Minibinder design against molybdopterin synthase sulfur carrier subunit

The target was the molybdopterin synthase sulfur carrier subunit from Candidatus Rokubacteria bacterium.

Target sequence: MRVAVRFFARYREATGRQRLELELPDGGTVEAAWAAVVSRHPELARYRPFTLFAIGNDYVDPDQTLRPGDEVCLFPPVSGGGG

Starting binder sequence: MKKKVKKIVKLSFKEVIKLLKKIKDDEIEEIGDYDDSVEEFKSIKELIEHFKKVVEKGKPDDGKAYIIKLKNGDEYWIYDDSDNNSAISILLKN

Here is the predicted structure of the unmutated complex.
């Protein structure tokens, strides 16, 4: 099935892209989309625990099943002060 | 991260300004821009003026992200979504 991901902030800089189309197995999850991104951009692997995922205006868990044409937003951590 | 996502909203840059104007300075613990840059904002007013310049120029600058930490533990994460002439605001609740 064909899905897309959208990159924000440091993920746009790292990939040089705003959007990437992916081909996943039918029944693939948000986690599978992340894995496909990491296969192209291994430097992103370390951010997995801190990444927020959304479809439209809805936060989604990494085990959420994707449907054809879904667009998953990948939000890197934004943390300030104290850390 | 212990905070939970409570709301995700796509906003125009004018709507970001309206959101920021609702936040009182005495509620704010910290404002930052954390794409490996040094903090650039000392008050909510400075962040509002930044987004006013984005609106006036008619095009977004960078795919940057901004954080507003509130004293009550809540946070706003604001991501520039310049290819859609908009931003994504994420509210995280403690």
């Amino acid at each position: 099935m064909r899905v897309a991901v959208r990159f924000f902030a440091r993920y746009r800089e790292a990939t040089g892209r705003q959007r990437l189309e992916l081909e996943l197995p039918d029944g693939g999850t948000v986690e599978a989309a992340w894995a496909a991104v990491v296969s192209r951009h291994p430097e992103l692997a370390r951010y997995r625990p801190f990444t927020l995922f959304a479809i439209g205006n809805d936060y989604v868990d990494p085990d959420q099943t994707l449907r054809p044409g879904d667009e998953v937003c990948l939000f890197p951590p934004v943390s300030g002060g104290g850390g | 991260m212990k905070k939970k996502v409570k709301k995700i909203v796509k906003l125009s840059f004018k709507e970001v300004i309206k959101l920021l104007k609702k936040i009182k300075d005495d509620e704010i613990e910290e404002i930052g821009d954390y794409d490996d840059s040094v903090e650039e904002f000392k008050s909510i007013k400075e962040l509002i003026e930044h987004f006013k310049k984005v609106v006036e120029k008619g095009k977004p600058d960078d795919g940057k992200a901004y954080i507003i930490k509130l004293k009550n533990g809540d946070e706003y994460w604001i991501y520039d979504d310049s290819d859609n002439n908009s931003a994504i605001s994420i509210l995280l609740k403690n």

All structures and outcomes described here were computed by a prediction model rather than measured, and real binding may differ.

Step 1. The starting binder received K10L/E30T/W77F/I90M. Its W77 had rested against target L52, P77 and V78, and its I90 against L52 and F75, while K10 and E30 only grazed the target. Binding was predicted to weaken sharply, so the start remained the running best. The variant could not be placed reliably on the target. Reshaping two side chains around target L52 may have disturbed the fit, but no single mutation could be blamed.

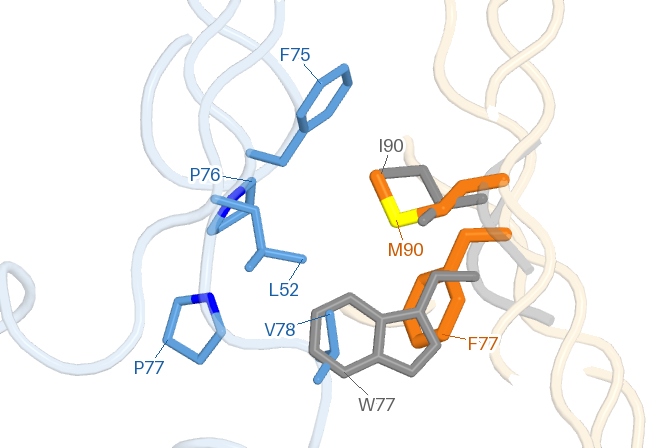
Binder W77F/I90M near target L52, F75, P77 and V78, with old side chains in gray, new ones in orange and target residues in blue. Only one of the repeated predictions is pictured each time, with dashes for its possible hydrogen bonds; some don't hold up in repeat predictions, and the text doesn't count them.

Step 2. V5W/D83N changed a first-strand valine that lay against target L52 and Y59, and a loop aspartate that touched target Q18. The pair was predicted to weaken binding greatly and was dropped. No dependable bound arrangement emerged. One possibility was that tryptophan needed more room than the valine's site offered.

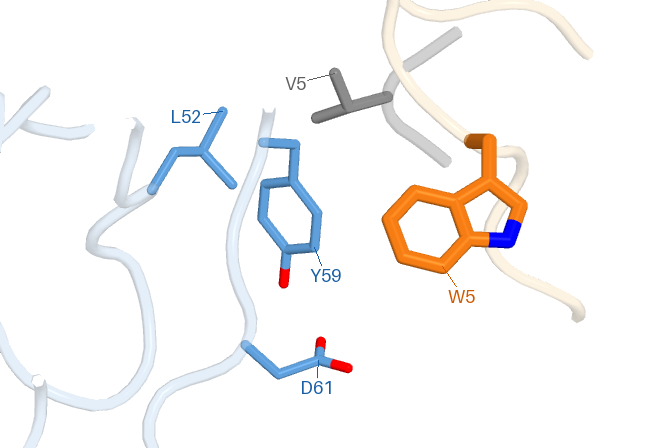
Binder V5W, overlaid on the earlier design's pose, beside target L52, Y59 and D61.

Step 3. In K2P/W77R, the loop lysine had made no lasting target contact, whereas the fourth-strand tryptophan had covered target L52, P77 and V78. These mutations were predicted to strengthen binding, and both entered the running best. R77 kept only the contact with target V78, and P2 stayed off the interface. A large aromatic was evidently dispensable here, perhaps because arginine can lay its hydrocarbon stem on a valine while its charge stays in water. The contacts did not explain the gain itself.

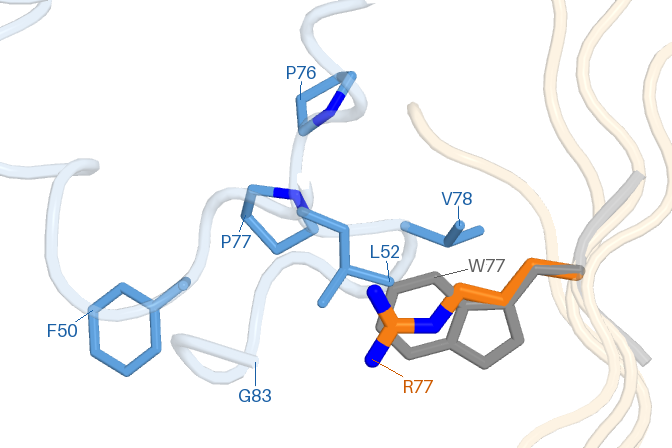
Binder W77R with target L52, P76, P77 and V78.

Step 4. Next came V5I/K10D/Y34F/Y66F. Binder V5 had contacted target L52 and Y59, and Y34 had lain against target A9 and R10; the other two sites made only glancing contact. Much weaker binding was predicted, and the set was discarded. I5 kept the valine's partners, and F34 added target P76, P77 and V78. However, binder D35 came close to the like-charged target E13, and binder I90 left target L52. Repulsion and lost packing may have outweighed the new contacts.

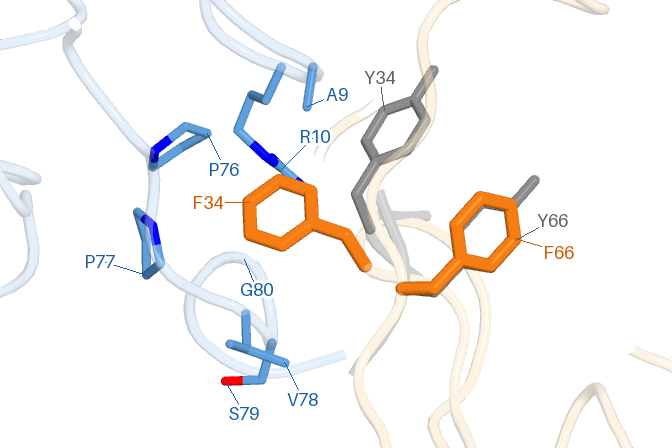
Binder Y34F/Y66F among target A9, R10, P76, P77 and V78.

Step 5. E30K/D83E reversed a charge with no steady target partner and lengthened an aspartate that had formed a salt bridge with target R6 and touched Q18. The combination was predicted to weaken binding markedly and was not kept. E83 preserved both interactions, and K30 found no partner. Binder G63 gained a backbone hydrogen bond to target A9, while I90 lost target L52. That loss may have mattered, though the contacts offered little to explain so large a drop.

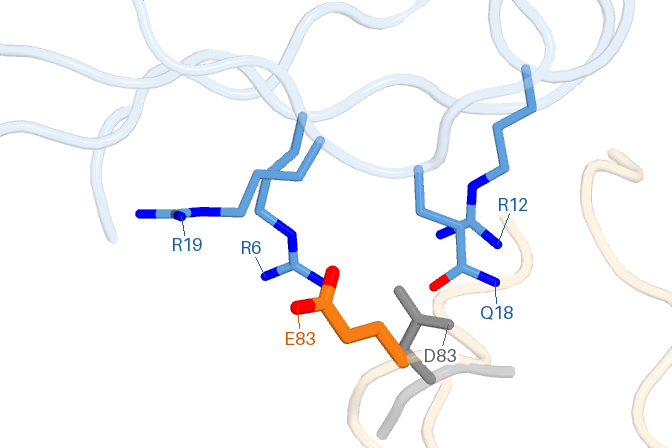
Binder D83E beside target R6, R12 and Q18.

Step 6. Before I28E/K64L/I67Y/I88F, binder I67 had sat on target V78 and I88 on target F8 and F75; K64 had brushed target A9, and I28 had no stable contact. Predicted binding was essentially unchanged, so the running best stood. Y67 additionally reached target S79, and F88 reached C73. Both sites appeared to have room for an aromatic ring, although the extra contact brought no net benefit in this combination.

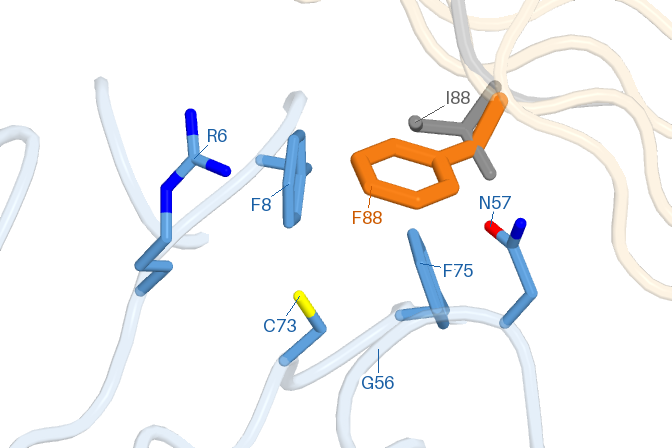
Binder I88F with target F8, C73 and F75.

Step 7. G63T/D80L/S82A/N84K altered the rim of the interface, where the old residues had lightly touched target A9, F8 and R12, R12, and R6, respectively. Binding was predicted to strengthen, and all four mutations were carried forward. T63 settled against target E13, and its neighbor D62 gained a backbone-to-backbone hydrogen bond with target A9 and contact with R12. Better seating of this loop probably outweighed two apparent costs: K84 lay near the positive target R6, and binder D81 lost its salt bridge to target R12. The step did not isolate any one mutation.

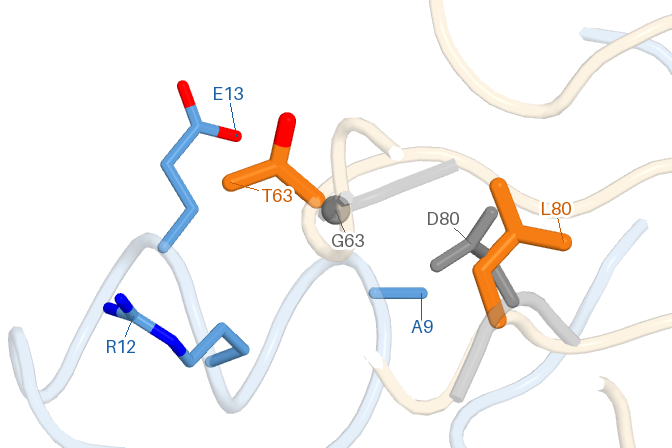
Binder G63T/D80L near target A9, R12 and E13.

Step 8. I8H/D36P/Y79F/D81G included the binder's central tyrosine, Y79, which had nestled among target F8, A9, F75, P76 and V78 and hydrogen-bonded to the P76 backbone. Binder I8 had lain on target N57 and Y59, D81 had paired with target R6 and touched F8, and D36 had grazed target G81. The set was predicted to weaken binding severely and was dropped. No trustworthy pose resulted. Removing the tyrosine hydroxyl, a salt bridge and an aliphatic contact together plausibly took away too much support.

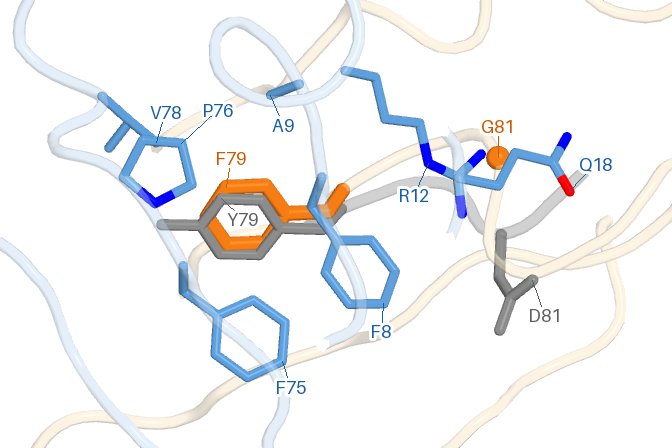
Binder Y79F/D81G with target F8, A9, F75 and P76.

Step 9. Y66N/Y79W replaced one tyrosine that had skimmed target V78 and another that had filled the site between target F8, F75 and P76. The prediction was for far weaker binding, and neither mutation was retained. The bound position was too uncertain to assign contacts. Tryptophan is bulkier than tyrosine and holds its hydrogen-bond donor elsewhere, so it may have fitted poorly; asparagine could also have destabilized the binder's third strand.

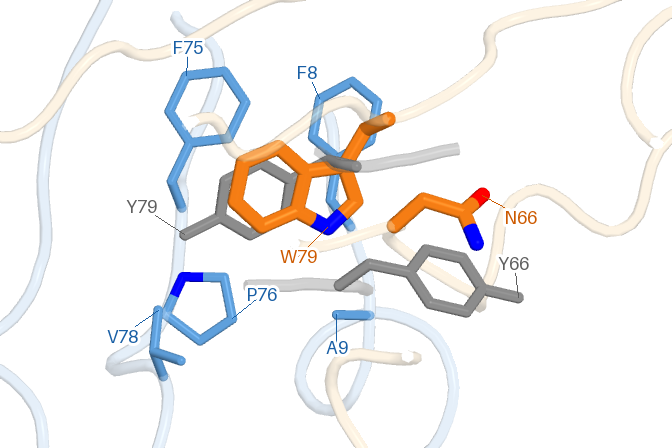
Binder Y66N/Y79W near target F8, F75, P76 and V78.

Step 10. With Y34I/Y79F, the binder exchanged the tyrosine resting on target R10 and the one hydrogen-bonded to target P76. This was predicted to weaken binding, and the running best stayed. I34 contacted target V78 instead of R10. F79 still met target F8, A9, F75 and P76, but lost V78 and the hydrogen bond. This suggested that the hydroxyl contributed beyond the ring's packing, though Y34I may have shared the cost.

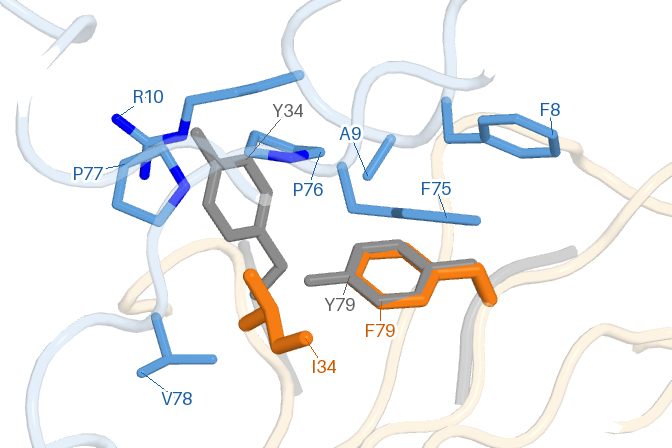
Binder Y34I/Y79F among target F8, R10, P76 and V78.

Step 11. Y34D/T63R/I67K/Y79M changed binder residues that had contacted target R10, E13, V78 and the site around P76, respectively. Binding was predicted to weaken substantially, and the variant was set aside. D34 formed a salt bridge with target R10 and R63 stayed on E13, but K67 hardly reached V78. M79 lost target A9, V78 and the backbone hydrogen bond, and binder I90 lost target L52. A new charge pair at the edge apparently could not compensate for a looser center.

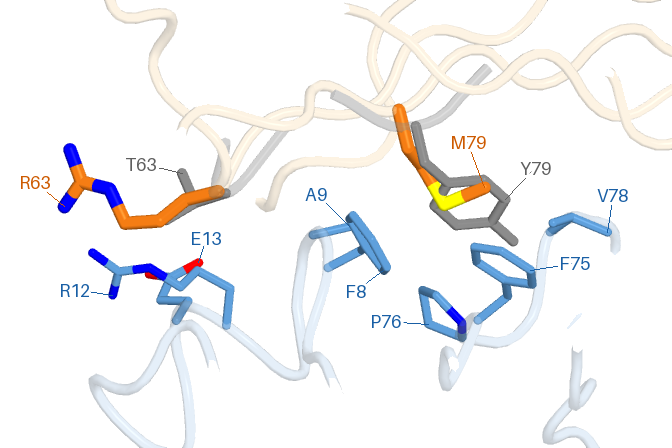
Binder T63R/Y79M with target F8, E13, F75 and P76.

Step 12. K10R/T63G/L80V/A82S returned positions 63 and 82 to their starting residues. Binder T63 had leaned on target E13, while the other three sites had made only faint contact. The mutations were predicted to weaken binding and were not adopted. S82 hydrogen-bonded to target R12, but G63 no longer met E13, binder D62 lost its backbone bond to target A9, and Y79 also lost A9. This fitted the idea that threonine helped seat the loop better than flexible glycine did.

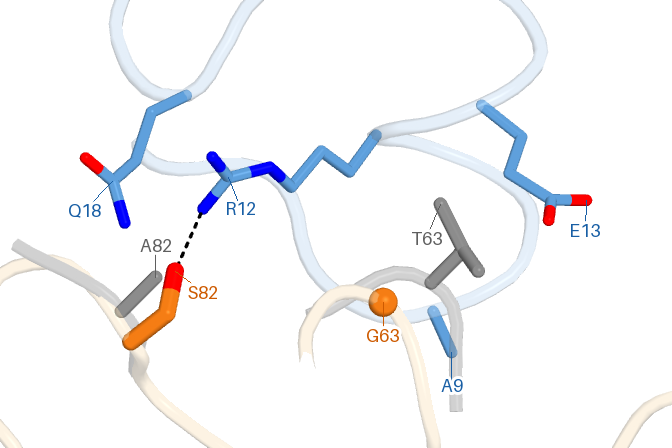
Binder T63G/A82S beside target A9, R12, E13 and Q18.

Step 13. The mutations were I8Y/K64W/L80M/K84W. Binder I8 had rested on target N57 and Y59, K64 and L80 had brushed target A9 and F8, and K84 had sat near target R6. A large weakening of binding was predicted, leaving the running best in place. Y8 contacted target A54, N57 and F75 but gave up Y59. W64 spread over target A9, R12 and E13, and W84 had no steady partner. Losing Y59 may have cost more than the added aromatic surface returned.

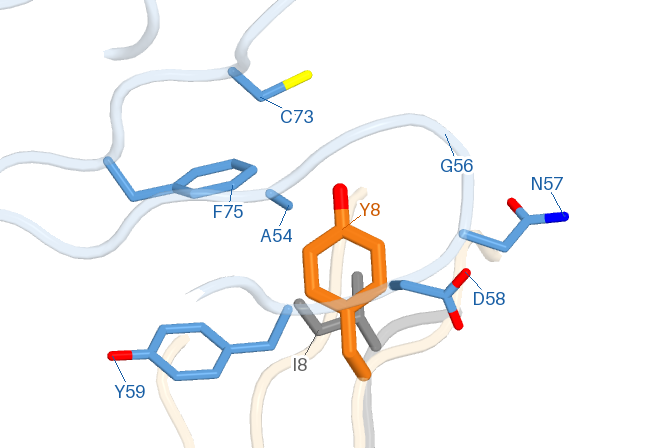
Binder I8Y with target A54, N57, Y59 and F75.

Step 14. I8T/K10N/L80D/D81Q affected the isoleucine on target N57 and Y59, the aspartate paired with target R6, and two marginal contacts. It was predicted to weaken binding considerably and was discarded. T8 retained only target N57, Q81 made a hydrogen bond to R6 in place of the salt bridge, and binder D62 lost its backbone bond to target A9. Threonine was probably too small and polar to cover Y59, and neutral glutamine could not balance the arginine's charge.

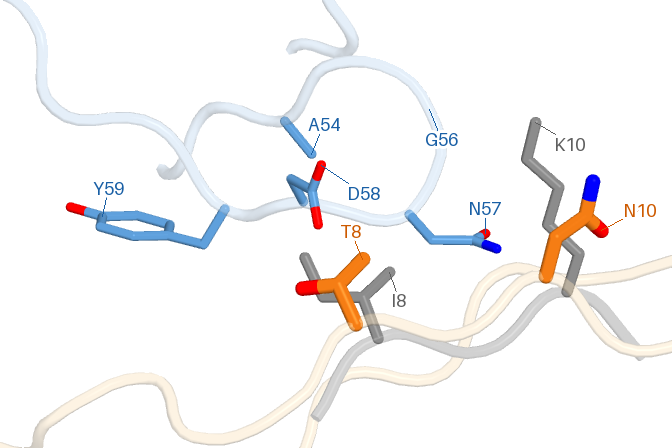
Binder I8T/K10N near target N57, D58 and Y59.

Step 15. Ahead of K3L/K10R/I67L/D83E, binder I67 had contacted target V78 and D83 had formed a salt bridge with target R6; K10 had grazed target N57, and K3 had no steady partner. The set was predicted to strengthen binding and became the running best. L67 reached both target V78 and S79, and binder A65 also settled onto V78. E83 kept the salt bridge, and binder K84 no longer crowded target R6. Contacts at positions 3 and 10 were unchanged. Closer packing around V78 and less repulsion were plausible reasons, although D83E had also appeared in the unfavorable step 5 and could not be credited alone.

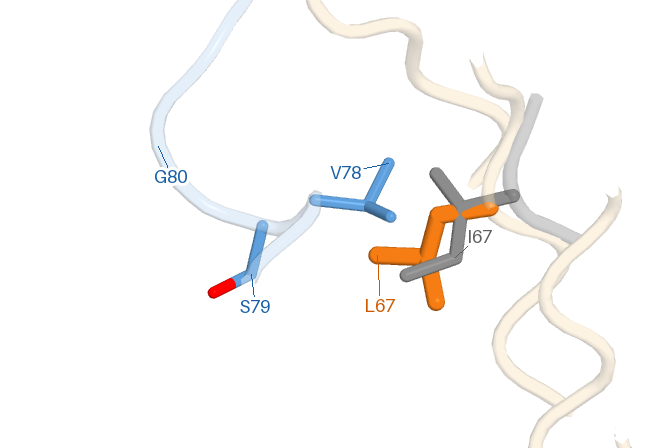
Binder I67L beside target V78, S79 and G80.

Step 16. V5L/D62S/R77I/L80W followed. Binder D62 had by now formed a salt bridge with target R12 and hydrogen bonds with A9 and Q18. V5 had touched target L52 and Y59, R77 had lain on V78, and L80 had skimmed F8. Binding was predicted to weaken steeply, so nothing was carried forward. S62 kept the backbone bond and hydrogen-bonded to target R12, but lost the salt bridge and Q18. L5 lost target L52, while I77 and W80 kept their predecessors' contacts. Binder I8, Y34 and A65 also lost partners, suggesting a wider shift in the fit.

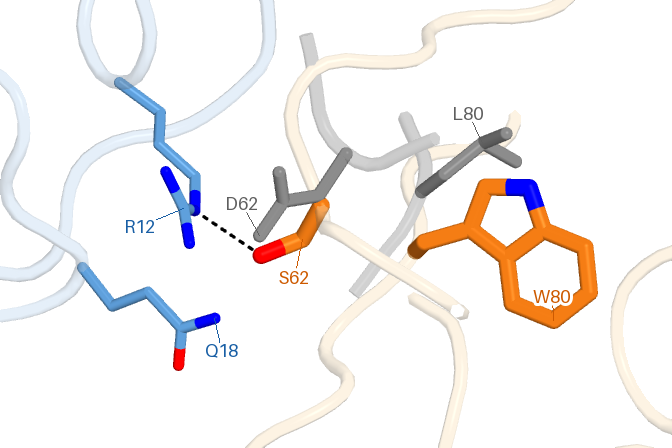
Binder D62S/L80W with target R12 and Q18.

Step 17. K18E/I88V changed a helix residue with no lasting target contact and shortened the isoleucine lying on target F8 and F75. Little change in binding was predicted, and the running best was retained. V88 still met both rings, so a smaller aliphatic side chain seemed sufficient. Binder K84 gained a salt bridge with target E71 but again approached R6, effects that may have cancelled.

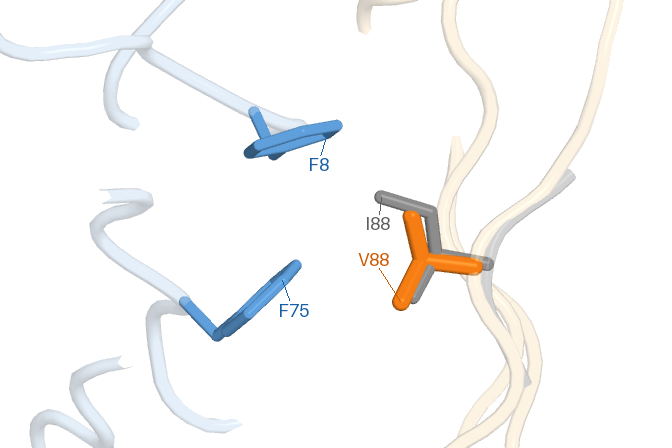
Binder I88V against target F8 and F75.

Step 18. In I8L/K64M/L67K/E83I, the old residues had respectively contacted target N57 and Y59, brushed A9, covered V78 and S79, and paired with R6. Predicted binding stayed about level, and the mutations were not kept. L8 and K67 preserved their sites' contacts, the lysine presumably through its hydrocarbon stem. I83 traded the salt bridge for packing against target R6 and Q18. Binder R10 gained a hydrogen bond to target N57, while I88 lost target F8. The charge at position 83 thus appeared replaceable in this setting.

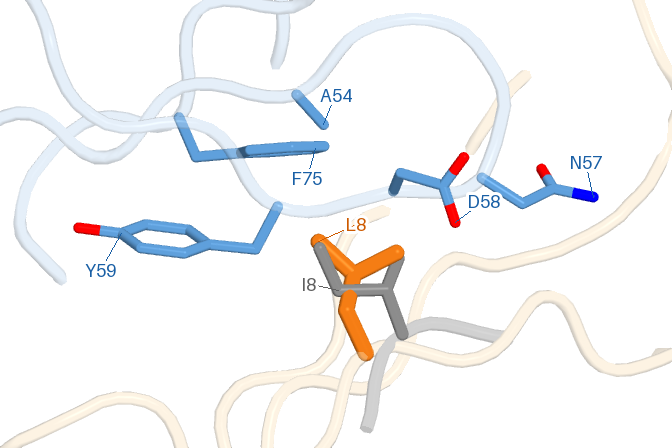
Binder I8L near target A54, N57 and Y59.

Step 19. D35H/D36P/Y79M/I88V replaced two loop aspartates without steady target contacts, the tyrosine bonded to target P76, and the isoleucine on target F8 and F75. Together they were predicted to weaken binding and were dropped. H35 met target R10 and hydrogen-bonded to E13, and V88 kept its partners. M79, however, lacked the hydrogen bond and the contacts with target A9 and V78. Binder I90 lost target L52, and binder R10 approached the like-charged target R6. Since I88V had been tolerated in step 17, losing the tyrosine was a likelier cause.

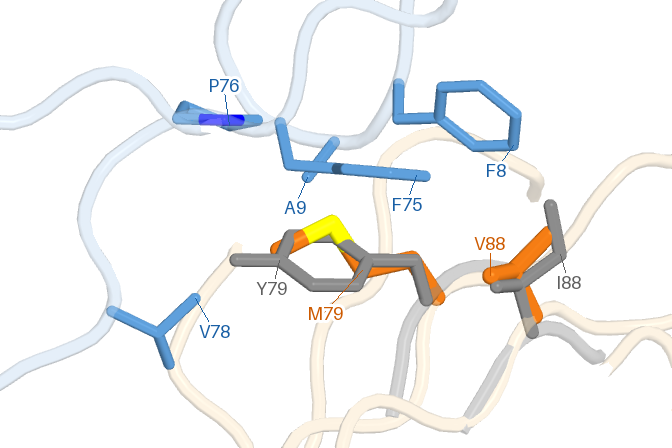
Binder Y79M/I88V among target F8, A9, F75, P76 and V78.

The best design overall came from step 15 and carried K2P/K3L/K10R/G63T/I67L/W77R/D80L/S82A/D83E/N84K. Together these mutations were predicted to strengthen binding greatly over the start, and the interface was modelled with confidence.

Final binder sequence: MPLKVKKIVRLSFKEVIKLLKKIKDDEIEEIGDYDDSVEEFKSIKELIEHFKKVVEKGKPDDTKAYLIKLKNGDEYRIYLDAEKNSAISILLKN

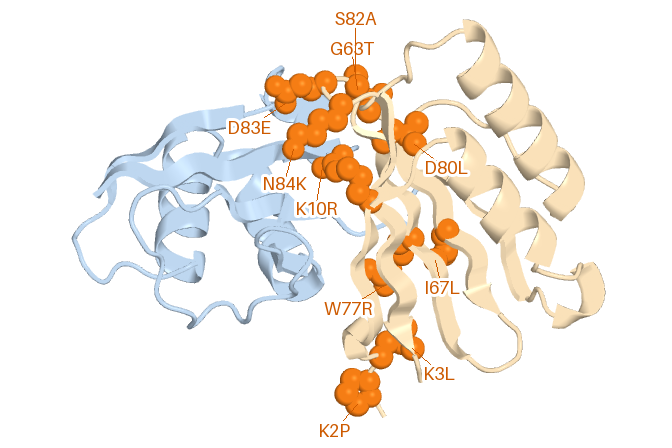
The whole final complex, with the target in pale blue, the binder in pale orange and side chains that differ from the start as orange spheres.

The predictions favored a binder centered on Y79, with its ring among target F8, A9, F75, P76 and V78 and a hydrogen bond to the P76 backbone. Around it they favored aliphatic side chains: V5 on target L52 and Y59, isoleucine or leucine at position 8 on N57 and Y59, I90 on L52 and F75, and A65 and L67 on V78. Binder position 88 tolerated valine or phenylalanine as well as isoleucine, and arginine served at 77. At the polar rim, they favored binder D81 facing target R6, Y34 against target R10, and a loop in which D62 engaged target A9 and R12 while T63 rested on E13.

The predictions disfavored every variant that replaced binder Y79, Y34, V5, D81 or D62, or that put an aromatic or polar residue at position 8. Because mutations always came in groups, these were patterns and not isolated effects. In general, the predictions favored refining the rim while preserving the central hydrogen bond and the packing on target L52 and Y59, and they did not reward new peripheral contacts gained at the expense of that hydrogen bond or of the contacts made by binder V5, I8 and I90.